# Antibody variants against a bacterial diphosphokinase

The target is 2-amino-4-hydroxy-6-hydroxymethyldihydropteridine diphosphokinase from Acidithiobacillus ferrooxidans.

Target sequence: MIAWISIGSNLDLPVAQVRQALESLAAVPESTLLWHSHLYQTAPVGGVPQPAFVNAVARLQTALPDRDLLSHLQMLEAAAGRRRAEEIYWGPRVLDLDLLSYGSTHSTDPELTLPHP

Starting antibody Fv, numbered sequentially along each chain: VH: EVQLQESGPSLVKPSQTLSLTCSVTGDSVTNIGWSWIRKFPGNKLEYMGYIFDEELYYYHPSLKSRISITRDTSKNQHYLQLSSVTTEDTATYYCANSKFDYWGEGTLVTVSA VL: DIVLTQSPATLSVTPGDSVSLSCRASQSIVSYLHWYQQKSHESPRLLIKYASKLDSGIPSRFSGSGSGTDFTLSINSVETEDFGMYFCQQKLIGPSTFGGGTKLEIK

Predicted structure:
Amino acid sequence: MIAWISIGSNLDLPVAQVRQALESLAAVPESTLLWHSHLYQTAPVGGVPQPAFVNAVARLQTALPDRDLLSHLQMLEAAAGRRRAEEIYWGPRVLDLDLLSYGSTHSTDPELTLPHP
Amino acid sequence: EVQLQESGPSLVKPSQTLSLTCSVTGDSVTNIGWSWIRKFPGNKLEYMGYIFDEELYYYHPSLKSRISITRDTSKNQHYLQLSSVTTEDTATYYCANSKFDYWGEGTLVTVSA
Amino acid sequence: DIVLTQSPATLSVTPGDSVSLSCRASQSIVSYLHWYQQKSHESPRLLIKYASKLDSGIPSRFSGSGSGTDFTLSINSVETEDFGMYFCQQKLIGPSTFGGGTKLEIK
Repeated sequence: MIAWISIGSNLDLPVAQVRQALESLAAVPESTLLWHSHLYQTAPVGGVPQPAFVNAVARLQTALPDRDLLSHLQMLEAAAGRRRAEEIYWGPRVLDLDLLSYGSTHSTDPELTLPHP
Repeated sequence: EVQLQESGPSLVKPSQTLSLTCSVTGDSVTNIGWSWIRKFPGNKLEYMGYIFDEELYYYHPSLKSRISITRDTSKNQHYLQLSSVTTEDTATYYCANSKFDYWGEGTLVTVSA
Repeated sequence: DIVLTQSPATLSVTPGDSVSLSCRASQSIVSYLHWYQQKSHESPRLLIKYASKLDSGIPSRFSGSGSGTDFTLSINSVETEDFGMYFCQQKLIGPSTFGGGTKLEIK
């Protein structure tokens, strides 16, 4: 299966966070990192004053089921020190990993919406 | 099957640059990220960094000012350079793939006057 | 960095004994802990991945257990070929880190 993943960060050295996340994606079990975009910067969404985001997109070949892959991405976010007490809606993030698509899978599950809106 | 082999000098003087080569043979198309690890005399292992390509690489923060990891895809080789070495850099140096399931044989580098 | 603490530092046993090696993480790594064997003059060899999954070709006398911060590598009936160093590694958080190792030696 081919999975597309977006990576974003605007805290704790965002370029390094995005690069470390891409390295971690290359080491995901039963998976191979096929391709990654250049790193690019975007403005934050909403009215919260915060630094710009550094982003990338990755293409992963995986034998993991979609829910297992999502669970791994969530563990990587948690491990990066996502600070819940300081986190607000559309606020700063140490690391965001989103599963954009997983093969041709369609899911309306709120916890795993595919393709990602 | 992927095979990795380190090569380079076994003795380096303090303040010089340590330069090592990792040569990769076999089917390496599916293993495109490569790491360097060293083992100190007390059996402590240290992850030094990796390279995927010229835009995606990582260096351990403790080494960031002294380390460079590069590659030559036409030769199927990757390179480690560590500048300004001291006796504390004496170690066995290994290259490995990004999943750490293929390791080179290791090469002992001694830093001594 | 996540510190992995292995104990004991040295374990002296007779072939046929069963042993357990400990690895403790400074913070939870869930089950993202891998075990390696390194014999004298050899490179590390992956034994156990994700705390409990035996790598292909590894003898069934090896097993792994644990989650969170406490992990164990077990060897049922040690064979003479098993003597050497054993390392744990985490690959979930930040730079990958290794434990200090346990030397398994003949009594």

Every structure and binding effect described here comes from computation, not measurement.

## 1. What do VH Tyr58 to Phe and VH Ser98 to Arg do?

The mutant scores below the starting sequence, which remains the parent. Tyr58, in CDR-H2, rests against target Gln20, while Ser98, in CDR-H3, only grazes target Ala26 and Ala27. The mutant cannot be placed reliably, so the lost hydroxyl and the added bulk and charge cannot be judged separately.

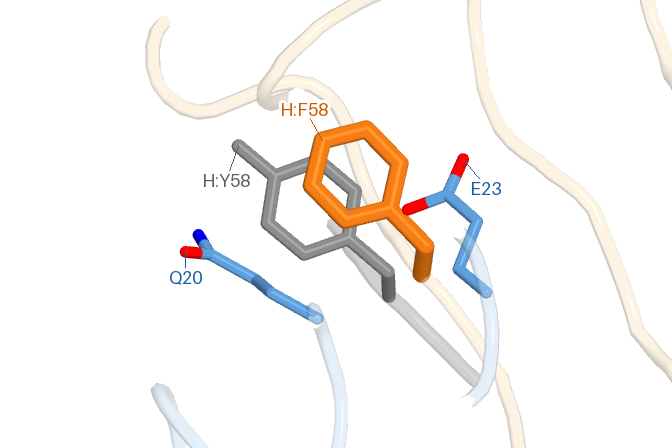
VH Tyr58 to Phe near target Gln20 and Glu23, with the old side chain gray, the new one orange and target residues blue. Dashes in these pictures mark polar contacts in a single prediction; the text counts only contacts that most of the models share.

## 2. How does VH Tyr57 to Leu fare?

It ranks worse and is dropped. This CDR-H2 tyrosine has only marginal contact with target Arg19, and the mutant's position on the target is uncertain. The ring might support the loop's shape, but the contacts do not explain the result.

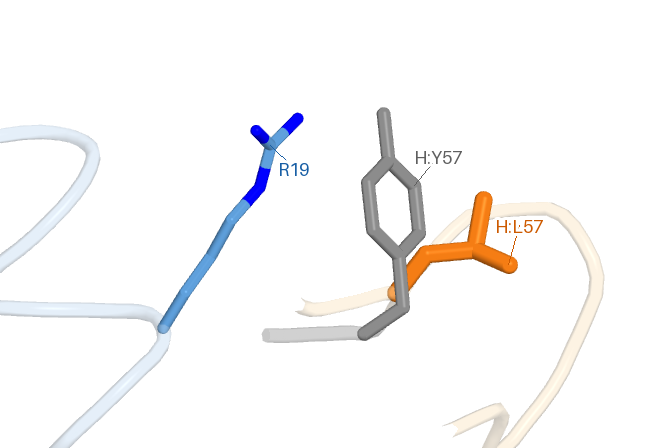
VH Tyr57 to Leu beside target Arg19.

## 3. What follows from VH Phe52 to Tyr with VL Ile93 to Tyr?

The pair is predicted to be severely damaging and is discarded. In the parent sequence, Phe52 (CDR-H2) lies against target strand residues Leu33 and His36, and Ile93 (CDR-L3) meets helical target Ala79. No dependable binding geometry emerges for the mutant. Both replacements bring a hydroxyl to a nonpolar side chain's site, which may be costly at either.

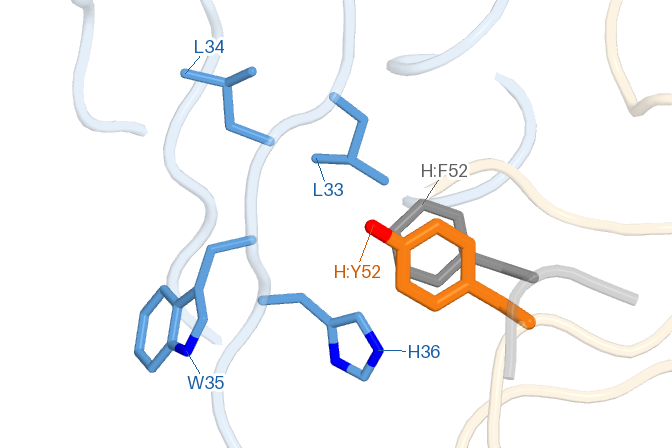
VH Phe52 to Tyr with target Leu33, Leu34, Trp35 and His36.

## 4. What happens with VH Tyr58 to Ser and VL Ile93 to Phe?

The mutant scores above the parent sequence and takes its place. Ser58 gives up the tyrosine's contact with target Gln20 and hydrogen-bonds to target Glu23. Phe93 keeps target Ala79 and adds Ala80, small residues that leave room for a flat ring. VL Tyr32 also trades packing against target His72 for Leu76. Either replacement could account for the gain.

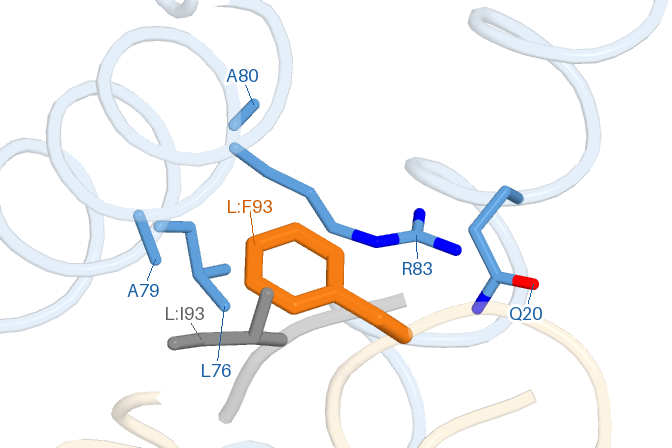
VL Ile93 to Phe near target Gln20, Leu76, Ala79 and Ala80.

## 5. What is the effect of VH Ser98 to Gln and VL Ser96 to Lys?

The predicted effect is positive, and both join the parent sequence. Neither serine holds a lasting target contact. The longer Gln98 reaches target Ala26 and hydrogen-bonds to the backbone of target Leu33, while Lys96, in CDR-L3, forms a salt bridge with target Glu23. VH Phe52 also extends onto target Leu34 and Trp35. Together these plausibly outweigh the lost bond from VH Tyr47 to Glu23 and the lost contact of VL Phe93 with Ala80.

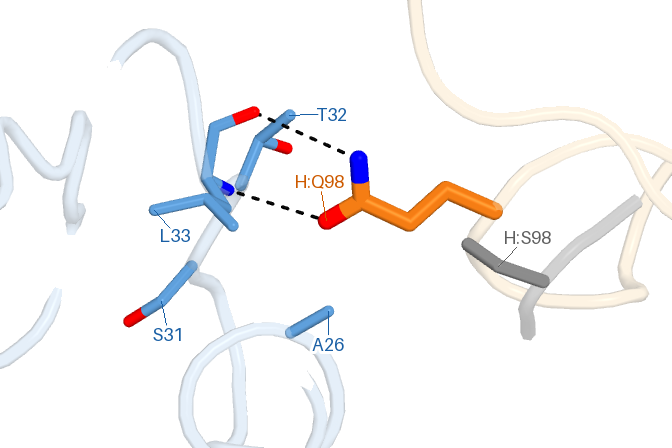
VH Ser98 to Gln with target Ala26, Ser31, Thr32 and Leu33.

## 6. How do VH Phe52 to Arg and VH Gln98 to His compare?

They rank worse, so the parent sequence stands. Arg52 touches target Leu33 and bonds to its backbone, but abandons Leu34, Trp35 and His36. His98 loses the glutamine's bond to Leu33 and hardly reaches target Ala26. A new hydrogen bond apparently cannot make up for these combined losses.

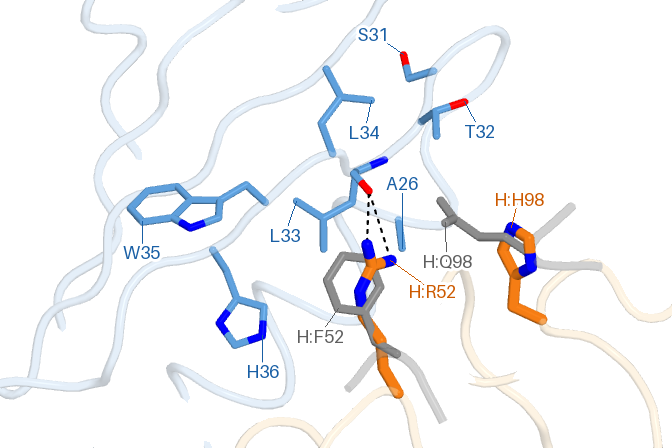
VH Phe52 to Arg and VH Gln98 to His with target Ala26 and Leu33 through His36.

## 7. What comes of VH Tyr50 to Phe with VL Phe93 to Tyr?

The predicted effect is negative, and neither is kept. Phe50, in CDR-H2, sits against target Glu23 just as the tyrosine does. Tyr93 retains target Ala79 but loses the parent's contact with Gln20, and the backbone of neighboring VL Leu92 stops bonding to target Gln20 and Ser24. The added hydroxyl may displace CDR-L3, although it is never tested alone.

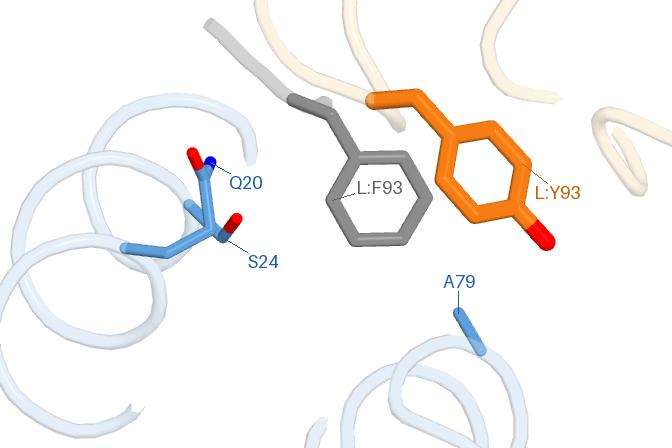
VL Phe93 to Tyr with target Gln20, Ser24 and Ala79.

## 8. Where do VH Asp53 to Ser and VL Gly94 to Glu lead?

This mutant scores below the parent sequence and is set aside. Ser53, in CDR-H2, preserves the hydrogen bond to target His36 but not the packing. Glu94, in CDR-L3, keeps the backbone bond to target Gln20, yet puts a negative charge beside target Glu23, and VL Lys96 loses its salt bridge there. Charge repulsion is a likely contributor.

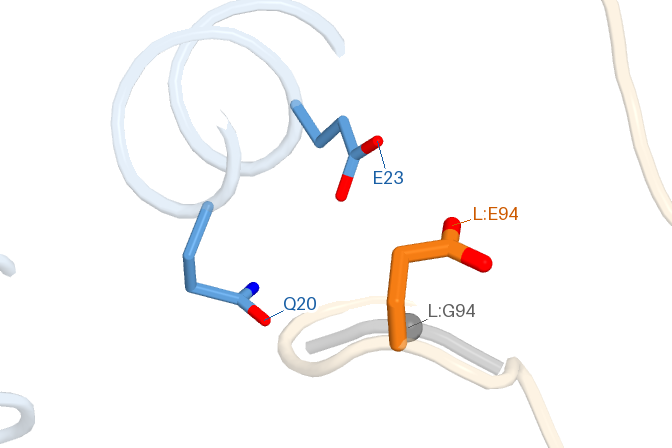
VL Gly94 to Glu near target Gln20 and Glu23.

## 9. What does VH Thr30 to Ile do?

It is predicted to be tolerated, ranking about level, and the parent sequence keeps threonine. Thr30, in CDR-H1, contacts target Thr32 and Leu34, whereas isoleucine only brushes Leu34. These contacts therefore seem to contribute little.

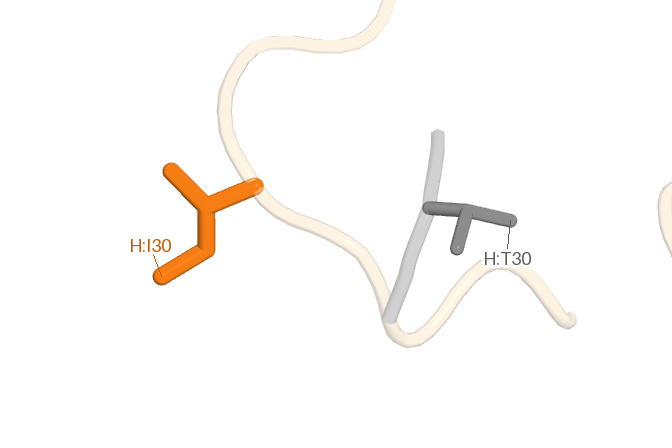
VH Thr30 to Ile, with the old binder laid onto the new pose and no target residue close enough to draw.

## 10. What results from VH Leu56 to Glu and VL Tyr50 to Phe?

The combination is predicted to be damaging and is not adopted. Glu56, in CDR-H2, retains target Leu22 and His36 and adds Arg19, but brings a charge next to a hydrophobic leucine. Phe50, in CDR-L2, keeps target Pro29 while losing Ala27 and the hydrogen bond to its backbone. The strand contacts also thin out, perhaps decisively: VH Phe52 leaves target Leu34 and Trp35, and VH Gln98 loses its bond to Leu33.

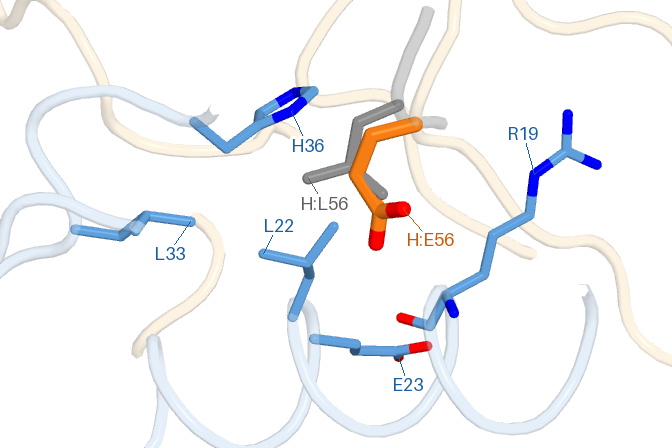
VH Leu56 to Glu with target Arg19, Leu22 and His36.

## 11. How do VH Ser58 to Tyr and VL Phe93 to Gly fare?

The mutant ranks worse, leaving the parent sequence unchanged. The restored Tyr58 leans against target Glu23, which serine only skims in this parent. Gly93 has no side chain to cover target Gln20 and Ala79, and the backbones of VL Leu92 and Gly94 both lose their bonds to Gln20. A side chain at VL 93 may help steady the loop, though Tyr58 could share the blame.

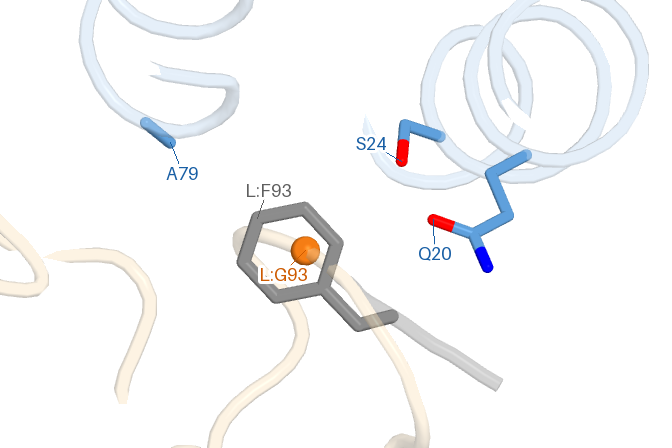
VL Phe93 to Gly with target Gln20, Ser24 and Ala79.

## 12. What changes with VL Tyr32 to Trp?

The predicted effect is roughly neutral, so tyrosine stays. Tyr32, in CDR-L1, contacts target Ala27 and Pro29 and hydrogen-bonds to His72. Tryptophan loses that bond but spreads onto target Val28, Met75 and Leu76, while VL Leu92 and Phe93 let go of Gln20. The wider hydrophobic contact seems only to balance the losses.

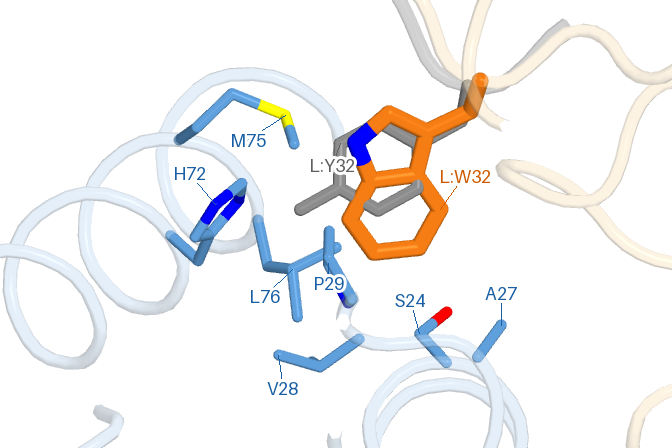
VL Tyr32 to Trp among target Ala27, Val28, Pro29, His72, Met75 and Leu76.

## 13. What about VL Tyr32 to Ile with VL Lys53 to Thr?

The pair scores below the parent sequence and is rejected. Ile32 reaches only target Met75, giving up Ala27, Pro29 and His72. Thr53, in CDR-L2, is uncharged and cannot replace the lysine's salt bridge with target Glu30. Backbone-mediated bonds to target Gln20 and Ser31 vanish too. Both replacements loosen contact with the target's Pro29–Glu30 loop, so either may be responsible.

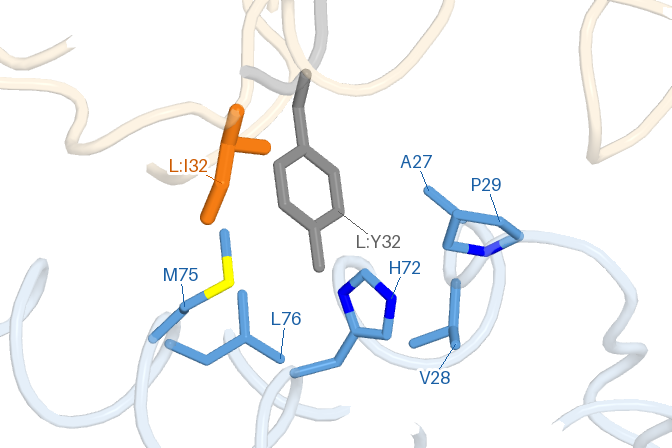
VL Tyr32 to Ile with target Ala27, Pro29, His72 and Met75.

## 14. What is the effect of VH Phe52 to Leu?

It is predicted to be damaging, and phenylalanine is retained. Leucine contacts target Leu33 alone, where the ring spans Leu33 through His36, and VH Gln98 loses its bond to the Leu33 backbone. This single replacement suggests that hydrophobicity is not enough: the strand appears to need a broad, flat side chain.

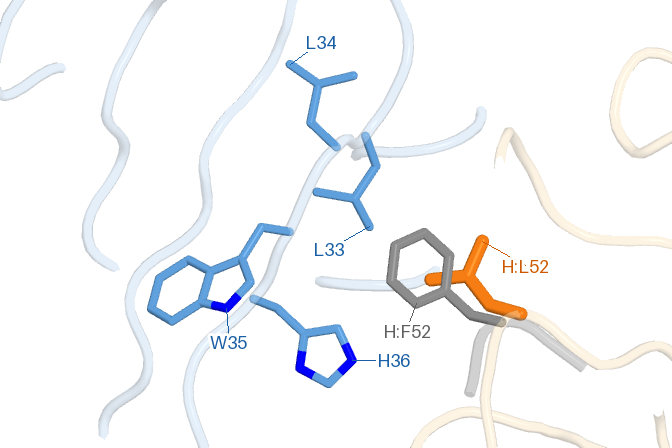
VH Phe52 to Leu with target Leu33, Leu34, Trp35 and His36.

## 15. How do VH Leu56 to His and VL Gly94 to Ser compare?

They rank worse and are not carried forward. His56 keeps target Leu22 and His36 and adds a hydrogen bond to the latter. Ser94 touches target Gln20 but lacks the glycine's backbone bond to it. As in the Glu56 mutant, VH Phe52 and Gln98 lose contacts along target Leu33 to Trp35, hinting that a polar residue at VH 56 unsettles its neighbors.

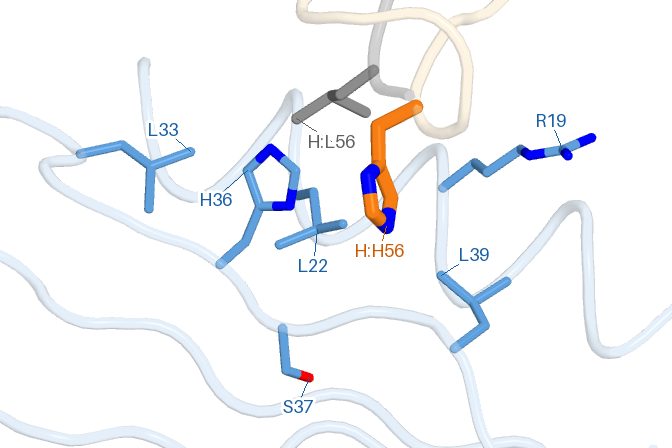
VH Leu56 to His with target Arg19, Leu22, Leu33 and His36.

## 16. What does VL Lys91 to Leu do?

It is predicted to be advantageous and enters the parent sequence. Both side chains at this CDR-L3 position make only glancing contact with target Ala27. Elsewhere, VL Tyr32 gains packing against target Val28 and His72, and VH Ile32 meets target Leu34, while the VL Lys96 salt bridge and the VL Leu92 bond to Gln20 disappear. Direct contacts do not explain the gain; removing a charge from a partly enclosed site is one possibility.

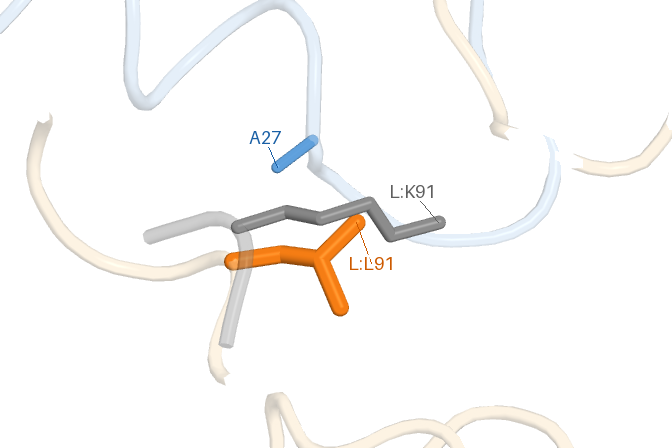
VL Lys91 to Leu beside target Ala27.

## 17. What follows from VL Tyr50 to Val with VL Phe93 to Leu?

The mutant scores about the same as the parent sequence, which is kept. Val50 holds target Pro29 without the hydrogen bond to Ala27, and Leu93 holds target Gln20 without Ala79. VH Gln98 gains packing against target Thr32 and Leu33, which may compensate. Neither ring looks indispensable.

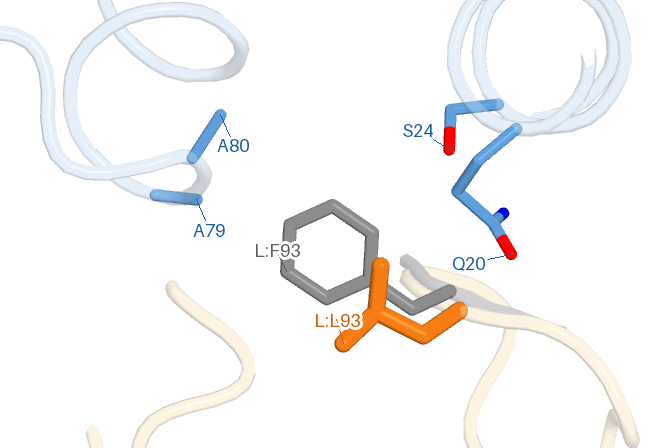
VL Phe93 to Leu with target Gln20, Ser24, Ala79 and Ala80.

## 18. What happens with VL Leu91 to Trp and VL Leu92 to Tyr?

The mutant ranks far worse and is discarded. Trp91 presses against target Ala26 and Ala27. Tyr92 exchanges a backbone bond to target Ser24 for contact with Ala79 and a bond to the Met75 backbone. Meanwhile, VH Phe52 loses target Leu34 and Trp35, and VH Gln98 loses its bond to Leu33. Two large rings in CDR-L3 may tilt the antibody away from the strand.

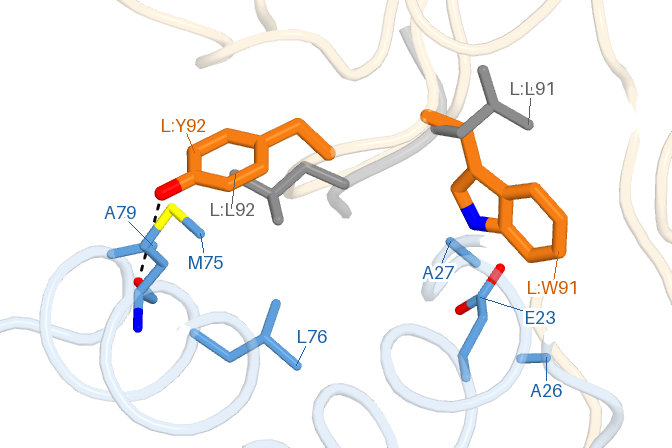
VL Leu91 to Trp and VL Leu92 to Tyr with target Ala26, Ala27, Met75 and Ala79.

## What does this target want from a binder?

The best design is mutant 16, carrying VH Tyr58 to Ser, VH Ser98 to Gln, VL Lys91 to Leu, VL Ile93 to Phe and VL Ser96 to Lys. It ranks far better than the start, and its predicted interface is moderately confident.

Final sequence: VH: EVQLQESGPSLVKPSQTLSLTCSVTGDSVTNIGWSWIRKFPGNKLEYMGYIFDEELYSYHPSLKSRISITRDTSKNQHYLQLSSVTTEDTATYYCANQKFDYWGEGTLVTVSA VL: DIVLTQSPATLSVTPGDSVSLSCRASQSIVSYLHWYQQKSHESPRLLIKYASKLDSGIPSRFSGSGSGTDFTLSINSVETEDFGMYFCQQLLFGPKTFGGGTKLEIK

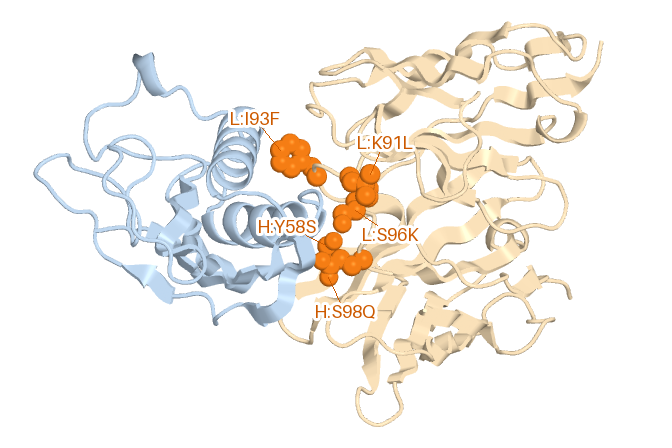
The final complex, with the target pale blue, the binder pale orange and side chains that differ from the start as orange spheres.

The predictions most consistently favor a firm hold on the target strand from Leu33 to His36, with phenylalanine at VH 52, glutamine at VH 98 and nonpolar leucine nearby at VH 56. Mutants that lose both the ring's reach and the glutamine's hydrogen bond all rank worse, whatever they gain elsewhere.

Along the target helices, they favor a hydrophobic side chain at VL 93, glycine at VL 94 bonding to Gln20, leucine over lysine at VL 91, and tyrosine or tryptophan at VL 32. Small, polar VH Ser58 and positive VL Lys96 suit target Glu23, and VL Lys53 complements target Glu30, although none is tested alone.

The predictions argue against leucine at VH 52 or VH 57. On evidence from paired replacements, they also disfavor arginine or tyrosine at VH 52, tyrosine or glycine at VL 93, an acid at VL 94 beside target Glu23, and large rings at both VL 91 and VL 92.